Nanobody substitutions against a Streptomyces carrier domain-containing protein

The target is a carrier domain-containing protein from Streptomyces, possibly a single domain of it: MDRAQMVESIGKAVAAMVPYSDTPVDEGKRLFEDLGLDSTSIVELMIDLEDNAGVVVDTDAIEPDVFETVGSLVDFLMRGLPAER

The starting nanobody binder, numbered sequentially along the chain: QVQLVESGGALVQPGGSLRLSCAASGFTDTPLVTRWYRQAPGKEREWVAGILVYSGRTSYEDSVEGRFTISRDDARNTVYLQMNSLKPEDTAVYYCAALAITPGNKAYDYWGQGTQVTVSS

Co-folded model of the target and the binder:
Amino acid sequence: MDRAQMVESIGKAVAAMVPYSDTPVDEGKRLFEDLGLDSTSIVELMIDLEDNAGVVVDTDAIEPDVFETVGSLVDFLMRGLPAER
Amino acid sequence: QVQLVESGGALVQPGGSLRLSCAASGFTDTPLVTRWYRQAPGKEREWVAGILVYSGRTSYEDSVEGRFTISRDDARNTVYLQMNSLKPEDTAVYYCAALAITPGNKAYDYWGQGTQVTVSS
């Protein structure tokens, strides 16, 4: 999975959580302020990405700044993807 | 108001066991991740173990793996650190920290005040 596919996966999950929003999902969007997510939707997003994008979230590496924008979340999640052989 | 309170720290002999608790209160929702850190006198704080609250997946620093176990009681909103085969070098103040979403919709790390563990004969 590449970066553009990860952004697309986030966009699909956000659309399911905030179905009445027309806000485009791109790397510059802030998760809370622009996309309207909250604590419940962040949990649902993380679960969806682990199930559908194959990420493994690193408990040591996760910090508050991960959740600022779609771009910062993608940066963190790309480190959690299994290495391809 | 959001609080994390550690308990269970004690003086124990080498080879002994302790269970630390980190009780969370005042959170609107369950934290995303809870971690244990420790800081010995004159040393920097170091990460010990972590748990993803929503999936239950755990991880450990190399020197404690196999001896320490992090776990969670969902009903009590409490995270534990079971410490077995304790060594003098495990002596430290142990802190829990939780990453959670604040009521103002921001991610934030909350910290407890610490509990002292002393391993000495």

All structures and binding effects described here are computed predictions rather than measurements.

Problem: The first mutant combines T30V in CDR1 with G104R in CDR3. Neither original residue touches the target steadily. Does predicted binding go up, go down or stay flat?

Solution: Up. Val30 rests against target Ser39 while Arg104 finds no steady partner. Binder Tyr54 gains a hydrogen bond to target Glu50, and binder Asp29 loses one to target Ser39. The added packing may help, but neither substitution is tested alone. Both enter the working design.

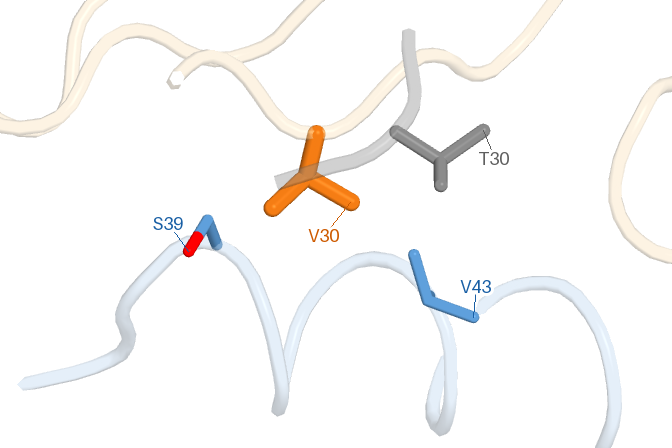
T30V is shown near target Ser39 and Val43, with the old side chain gray, the new one orange and target residues blue. Dashes in these pictures mark polar contacts in a single prediction; the description keeps to bonds found in a majority of the models.

Problem: In CDR3, Leu99 packs against target Ile62, Glu63, Pro64 and Phe67, and Tyr108 grazes Pro64. Does L99F with Y108M strengthen the binder's predicted hold?

Solution: No, it becomes far weaker. Phe99 keeps the same neighbours, Met108 has no lasting contact, and binder Ala107 loses target Phe67. The ring may fit poorly, though the pair cannot establish that. Neither substitution is kept.

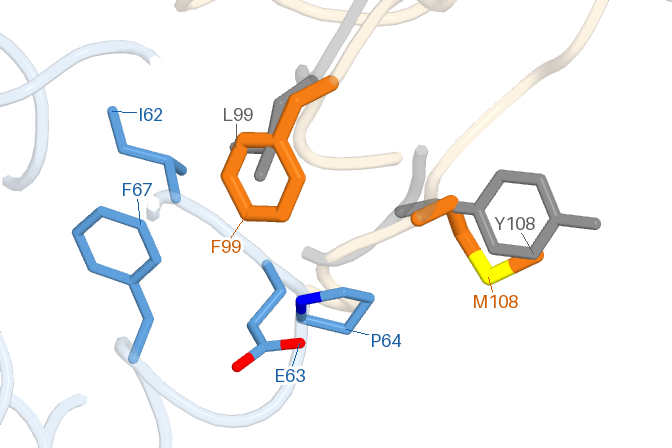
L99F and Y108M are shown with target Ile62, Glu63, Pro64 and Phe67.

Problem: Binder Val30 touches target Ser39, and Asp109 in CDR3 lies against target Pro64. What happens to predicted binding with V30T and D109T?

Solution: It likely stays put. Thr30 loses the serine contact, and Thr109 only brushes target Glu63 and Pro64. Binder Arg35 and Arg57 gain salt bridges to target Glu63 and Glu50, respectively, which may offset the lost packing. The working design is unchanged.

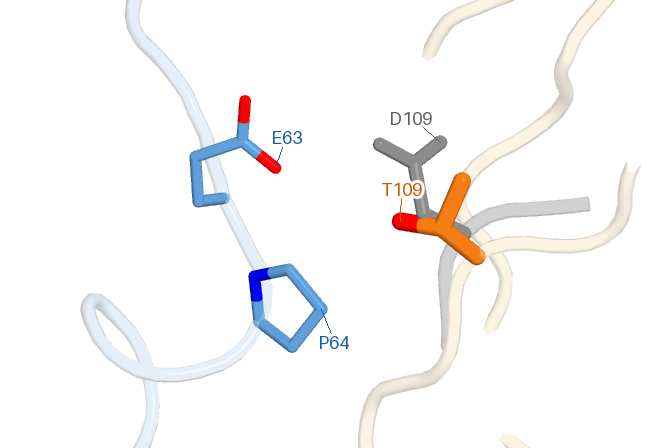
D109T is shown with target Glu63 and Pro64.

Problem: Binder Leu99 sits among target Ile62, Glu63, Pro64 and Phe67. What is the verdict on L99F alone?

Solution: Unfavourable, with far weaker predicted binding. Phe99 reaches the same residues, but binder Asp109 loses its packing against target Pro64. This substitution suffices for a large loss, perhaps because a rigid ring fits the patch less well than branched leucine. Leu99 stays.

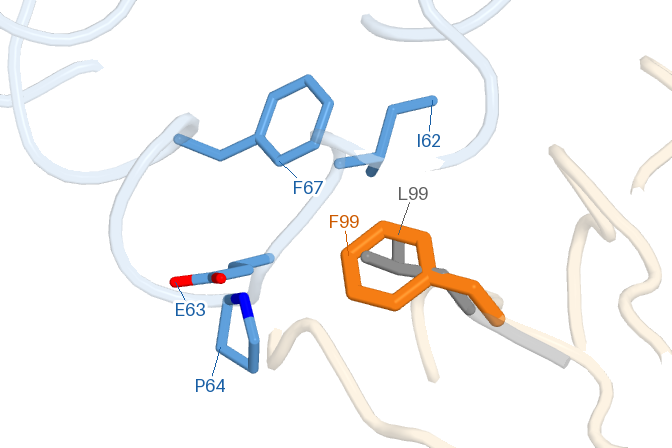
L99F is shown with target Ile62, Glu63, Pro64 and Phe67.

Problem: L99N puts a polar amide in place of that same leucine. Does it raise, lower or preserve predicted binding?

Solution: It lowers it sharply, and Leu99 stays. The mutant cannot be placed reliably on the target, so its contacts are unknown. Asparagine is close to leucine in size, which suggests that this patch needs nonpolar character as well as fit.

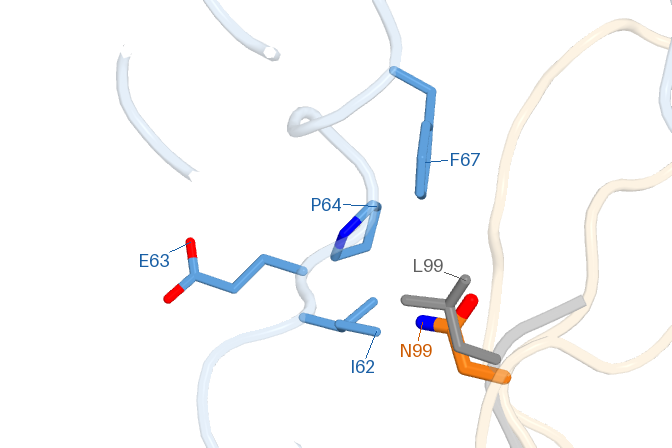
L99N is shown with target Ile62, Glu63, Pro64 and Phe67.

Problem: Tyr54 in CDR2 lies along target helix residues Val43, Met46, Ile47 and Glu50, hydrogen bonding to the last. Binder Leu99 covers the patch around target Pro64. Is Y54L with L99R expected to hurt binding?

Solution: Yes, predicted binding suffers greatly. The binder docks differently, with Leu54 against target Met17, Ser41 and Glu44, and Arg99 in a salt bridge with target Glu50. A charge at 99 may be incompatible with the original patch, though losing tyrosine could also matter. Both are dropped.

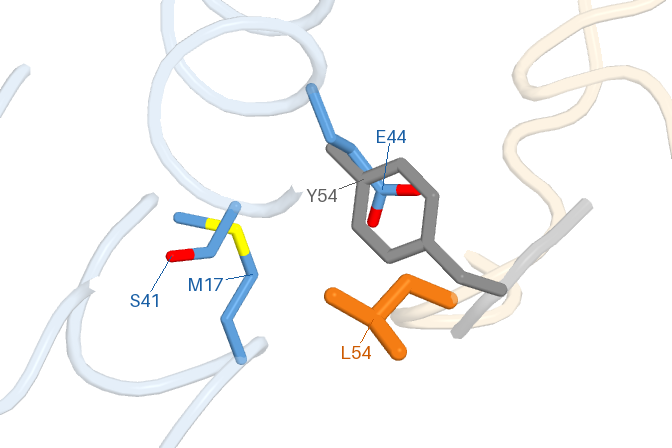
Y54L is shown with target Met17, Ser41 and Glu44, the earlier binder overlaid on the mutant's pose.

Problem: Arg35 in CDR1 touches target Thr59, and binder Leu99 meets target Ile62 through Pro64, plus Phe67. With R35Q and L99K, is predicted binding up, down or flat?

Solution: Down, by a wide margin. Gln35 hydrogen bonds to target Thr59 and Asp60. Lys99 bonds to the backbone of target Ile62 but gives up leucine's other three partners. The new polar contacts apparently cannot replace that packing, and neither substitution is kept.

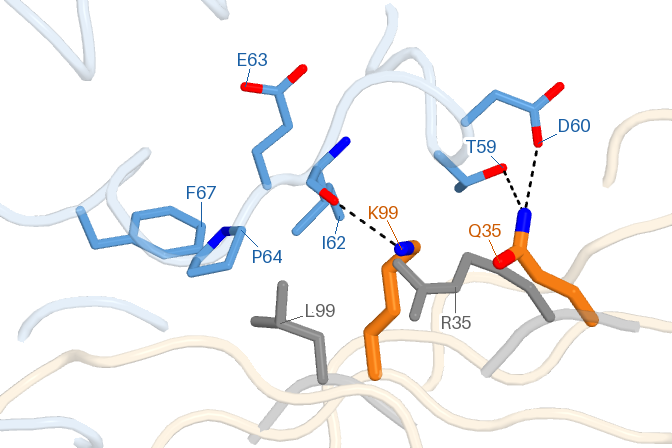
L99K and R35Q are shown with target Thr59, Asp60, Ile62, Glu63, Pro64 and Phe67.

Problem: Binder Tyr108 makes only glancing contact with target Pro64. Does Y108A strengthen predicted binding?

Solution: No, it stays roughly where it was. Ala108 still grazes the proline, so the ring seems to contribute little. The working design retains Tyr108.

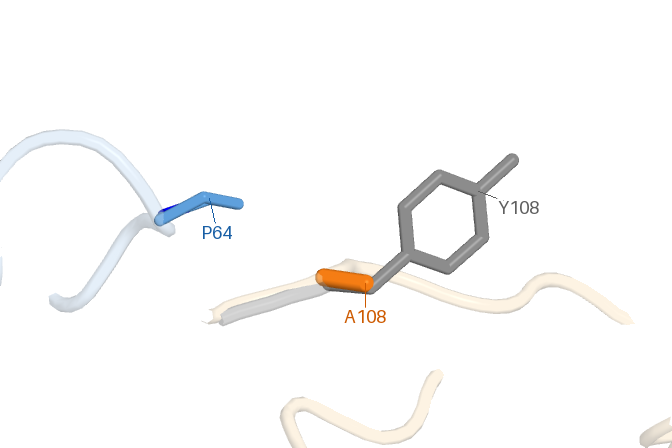
Y108A is shown with target Pro64.

Problem: In CDR3, Ile101 contacts target Phe32, Ser39 and Ile42, while Ala107 meets target Pro64 and Phe67. What happens to predicted binding with I101L and A107L?

Solution: It likely falls steeply. Leu101 misses target Ile42, and although Leu107 keeps alanine's partners, binder Leu99 loses target Phe67. Altered branching at 101 or crowding at 107 could be responsible. Both are discarded.

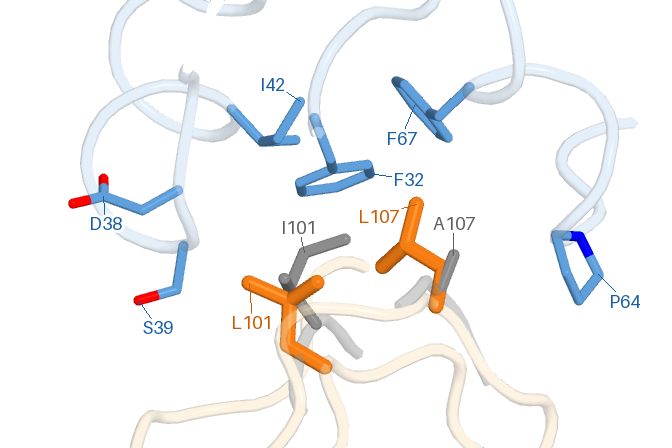
I101L and A107L are shown with target Phe32, Asp38, Ser39, Ile42, Pro64 and Phe67.

Problem: Ile51 in CDR2 skims target Thr59, and binder Ile101 rests on target Phe32, Ser39 and Ile42. What is the verdict on I51H with I101N?

Solution: Unfavourable. Predicted binding is far weaker, and no reliable arrangement on the target emerges. Asparagine may suit the largely nonpolar patch poorly, or histidine may disturb the nanobody's own packing. Both isoleucines stay.

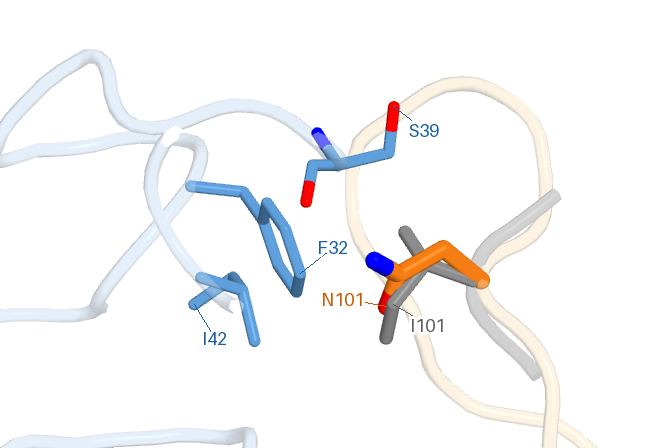
I101N is shown with target Phe32, Ser39 and Ile42, the mutant overlaid on the earlier design's pose.

Problem: Asn105 in CDR3 lies against target Phe32 and Asp38. Does N105M raise, lower or preserve predicted binding?

Solution: It lowers it, so Asn105 stays. Met105 touches the same two residues, and the contacts do not explain the loss. A short polar side chain may simply be better suited beside aspartate.

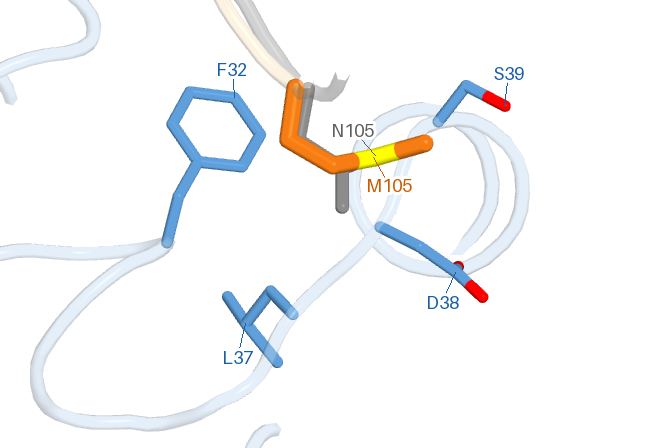
N105M is shown with target Phe32, Leu37, Asp38 and Ser39.

Problem: Gly50 in CDR2 just reaches target Thr59. Is G50E expected to hurt binding?

Solution: Yes, predicted binding suffers. The new glutamate lies near target Asp60, the binder shifts, and its framework Trp47 no longer packs against that aspartate. Charge repulsion is plausible, as is a lack of room for a side chain. Gly50 stays.

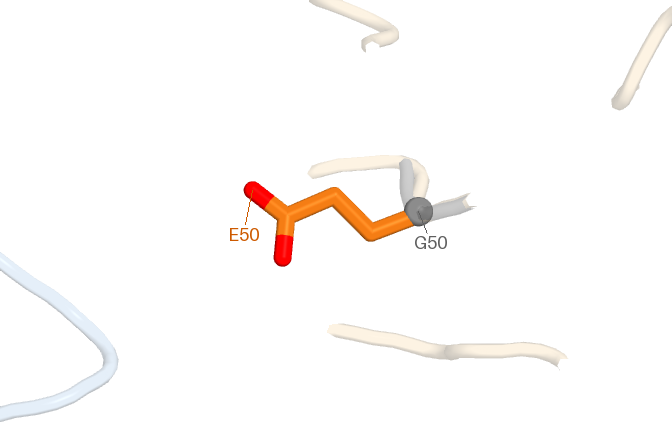
G50E is shown with the earlier binder overlaid on the mutant's pose and no target residue close enough to draw.

Problem: Binder Tyr54 spans target Val43, Met46, Ile47 and Glu50, and binder Ile101 meets target Phe32, Ser39 and Ile42. With Y54M and I101V, is predicted binding up, down or flat?

Solution: Far down. Met54 keeps only target Val43 and Ile47, losing the hydrogen bond to Glu50, and Val101 loses target Ser39. Both replacements cover less of the target, so either could contribute. Neither is kept.

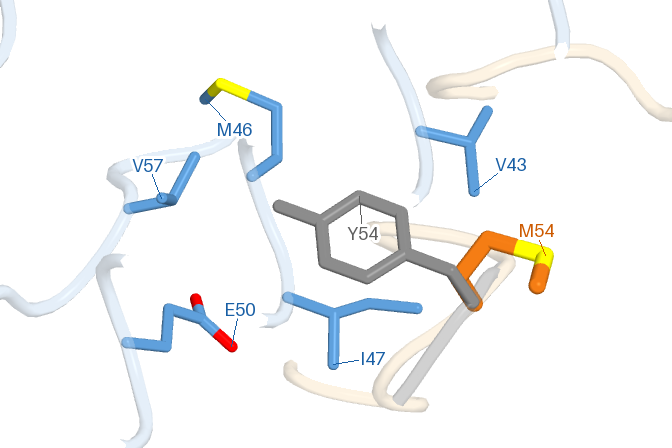
Y54M is shown with target Val43, Met46, Ile47, Glu50 and Val57.

Problem: G50R places a positive charge where binder Gly50 skims target Thr59. Does it strengthen the predicted hold?

Solution: No, it becomes far weaker, with no dependable placement on the target. Since both charges do worse than glycine, bulk is the likelier shared cause. Gly50 again stays.

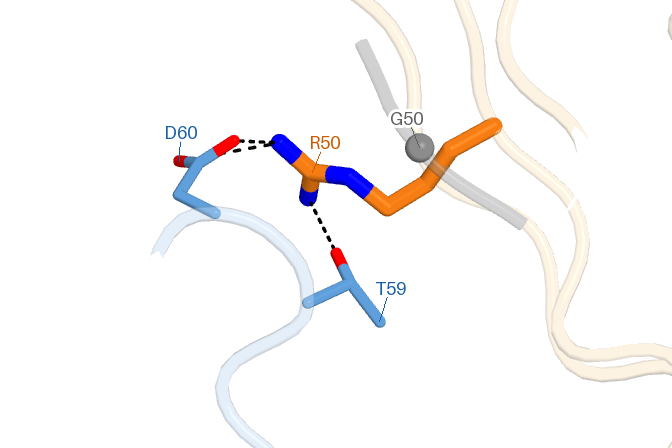
G50R is shown with target Thr59 and Asp60.

Problem: Ser59 in CDR2 hydrogen bonds to target Thr59. What happens to predicted binding with S59Q?

Solution: It likely goes up. Gln59 keeps that bond, lies against the threonine and adds hydrogen bonds to the backbone of target Val57 and Thr59. Binder Arg57 trades its bond to target Val57 for a salt bridge with target Glu50. Glutamine's longer reach probably lets its amide pair with the exposed loop backbone. S59Q joins the working design.

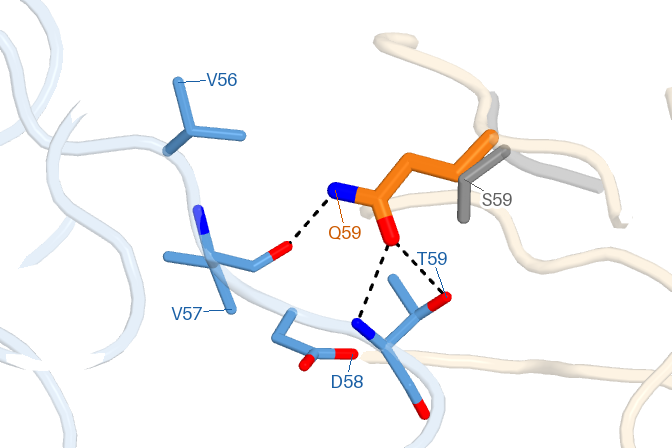
S59Q is shown with target Val56, Val57, Asp58 and Thr59.

Problem: Binder Val30 rests on target Ser39, and binder Gln59 bonds to target Val57 and Thr59. What is the verdict on V30T with Q59S?

Solution: Unfavourable, with weaker predicted binding. Thr30 has no steady partner, and Ser59 keeps only the side-chain bond to target Thr59. Undoing S59Q could account for the loss, leaving valine's share uncertain. Val30 and Gln59 stay.

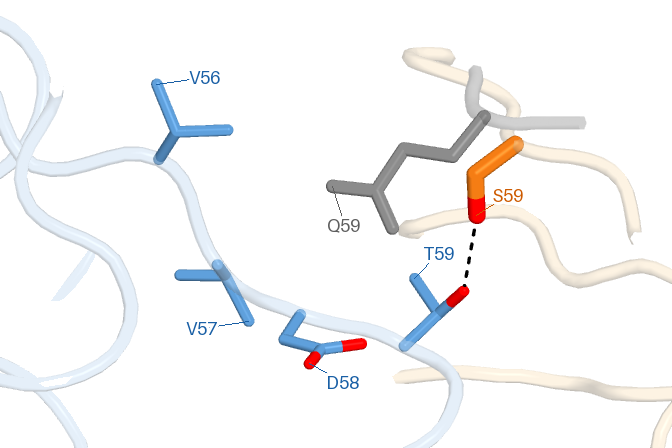
Q59S is shown with target Val56, Val57, Asp58 and Thr59.

Problem: Thr28 and Pro31 in CDR1 make no consistent contact with the target. Does T28G with P31I raise, lower or preserve predicted binding?

Solution: It raises it, and both substitutions are kept. Neither new residue touches the target steadily, and binder Ile101 loses target Ile42, so the contacts do not explain the gain. Adding glycine and removing proline may let the loop settle differently.

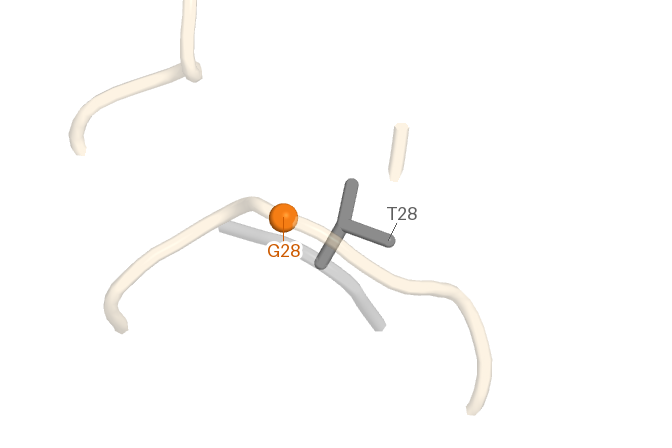
T28G is shown with no target residue close enough to draw.

The best design overall carries T28G, T30V, P31I, S59Q and G104R, has a confidently modelled interface and is predicted to bind far better than the start: QVQLVESGGALVQPGGSLRLSCAASGFGDVILVTRWYRQAPGKEREWVAGILVYSGRTQYEDSVEGRFTISRDDARNTVYLQMNSLKPEDTAVYYCAALAITPRNKAYDYWGQGTQVTVSS

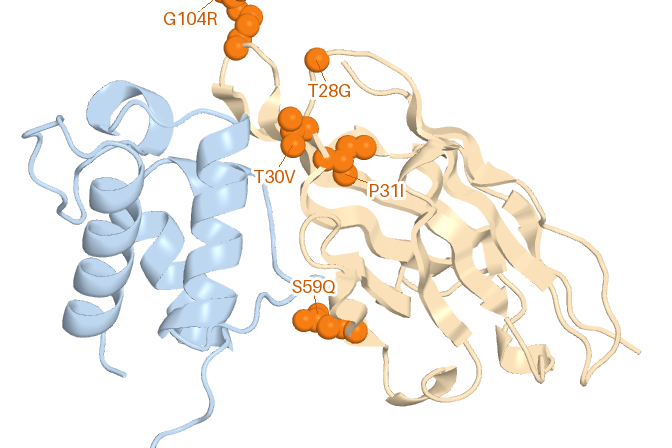
The final complex is shown with the target pale blue, the binder pale orange and side chains that differ from the start as orange spheres.

Against this target, the predictions favour closely fitted nonpolar contacts bordered by hydrogen bonds. Binder position 99 prefers leucine against target Ile62, Pro64 and Phe67, since every mutant with an aromatic, polar or charged replacement fares far worse. Glutamine at 59 suits the target's loop backbone, and asparagine at 105 does better than methionine. Binder Tyr54 along the target helix, Ile101 beside target Phe32 and the small Ala107 also look worth keeping, though they change only in paired substitutions. The predictions argue against long side chains of either charge in place of binder Gly50. They leave more freedom at the edges, where position 108 tolerates alanine and Gly28 with Ile31 helps without steady target contact.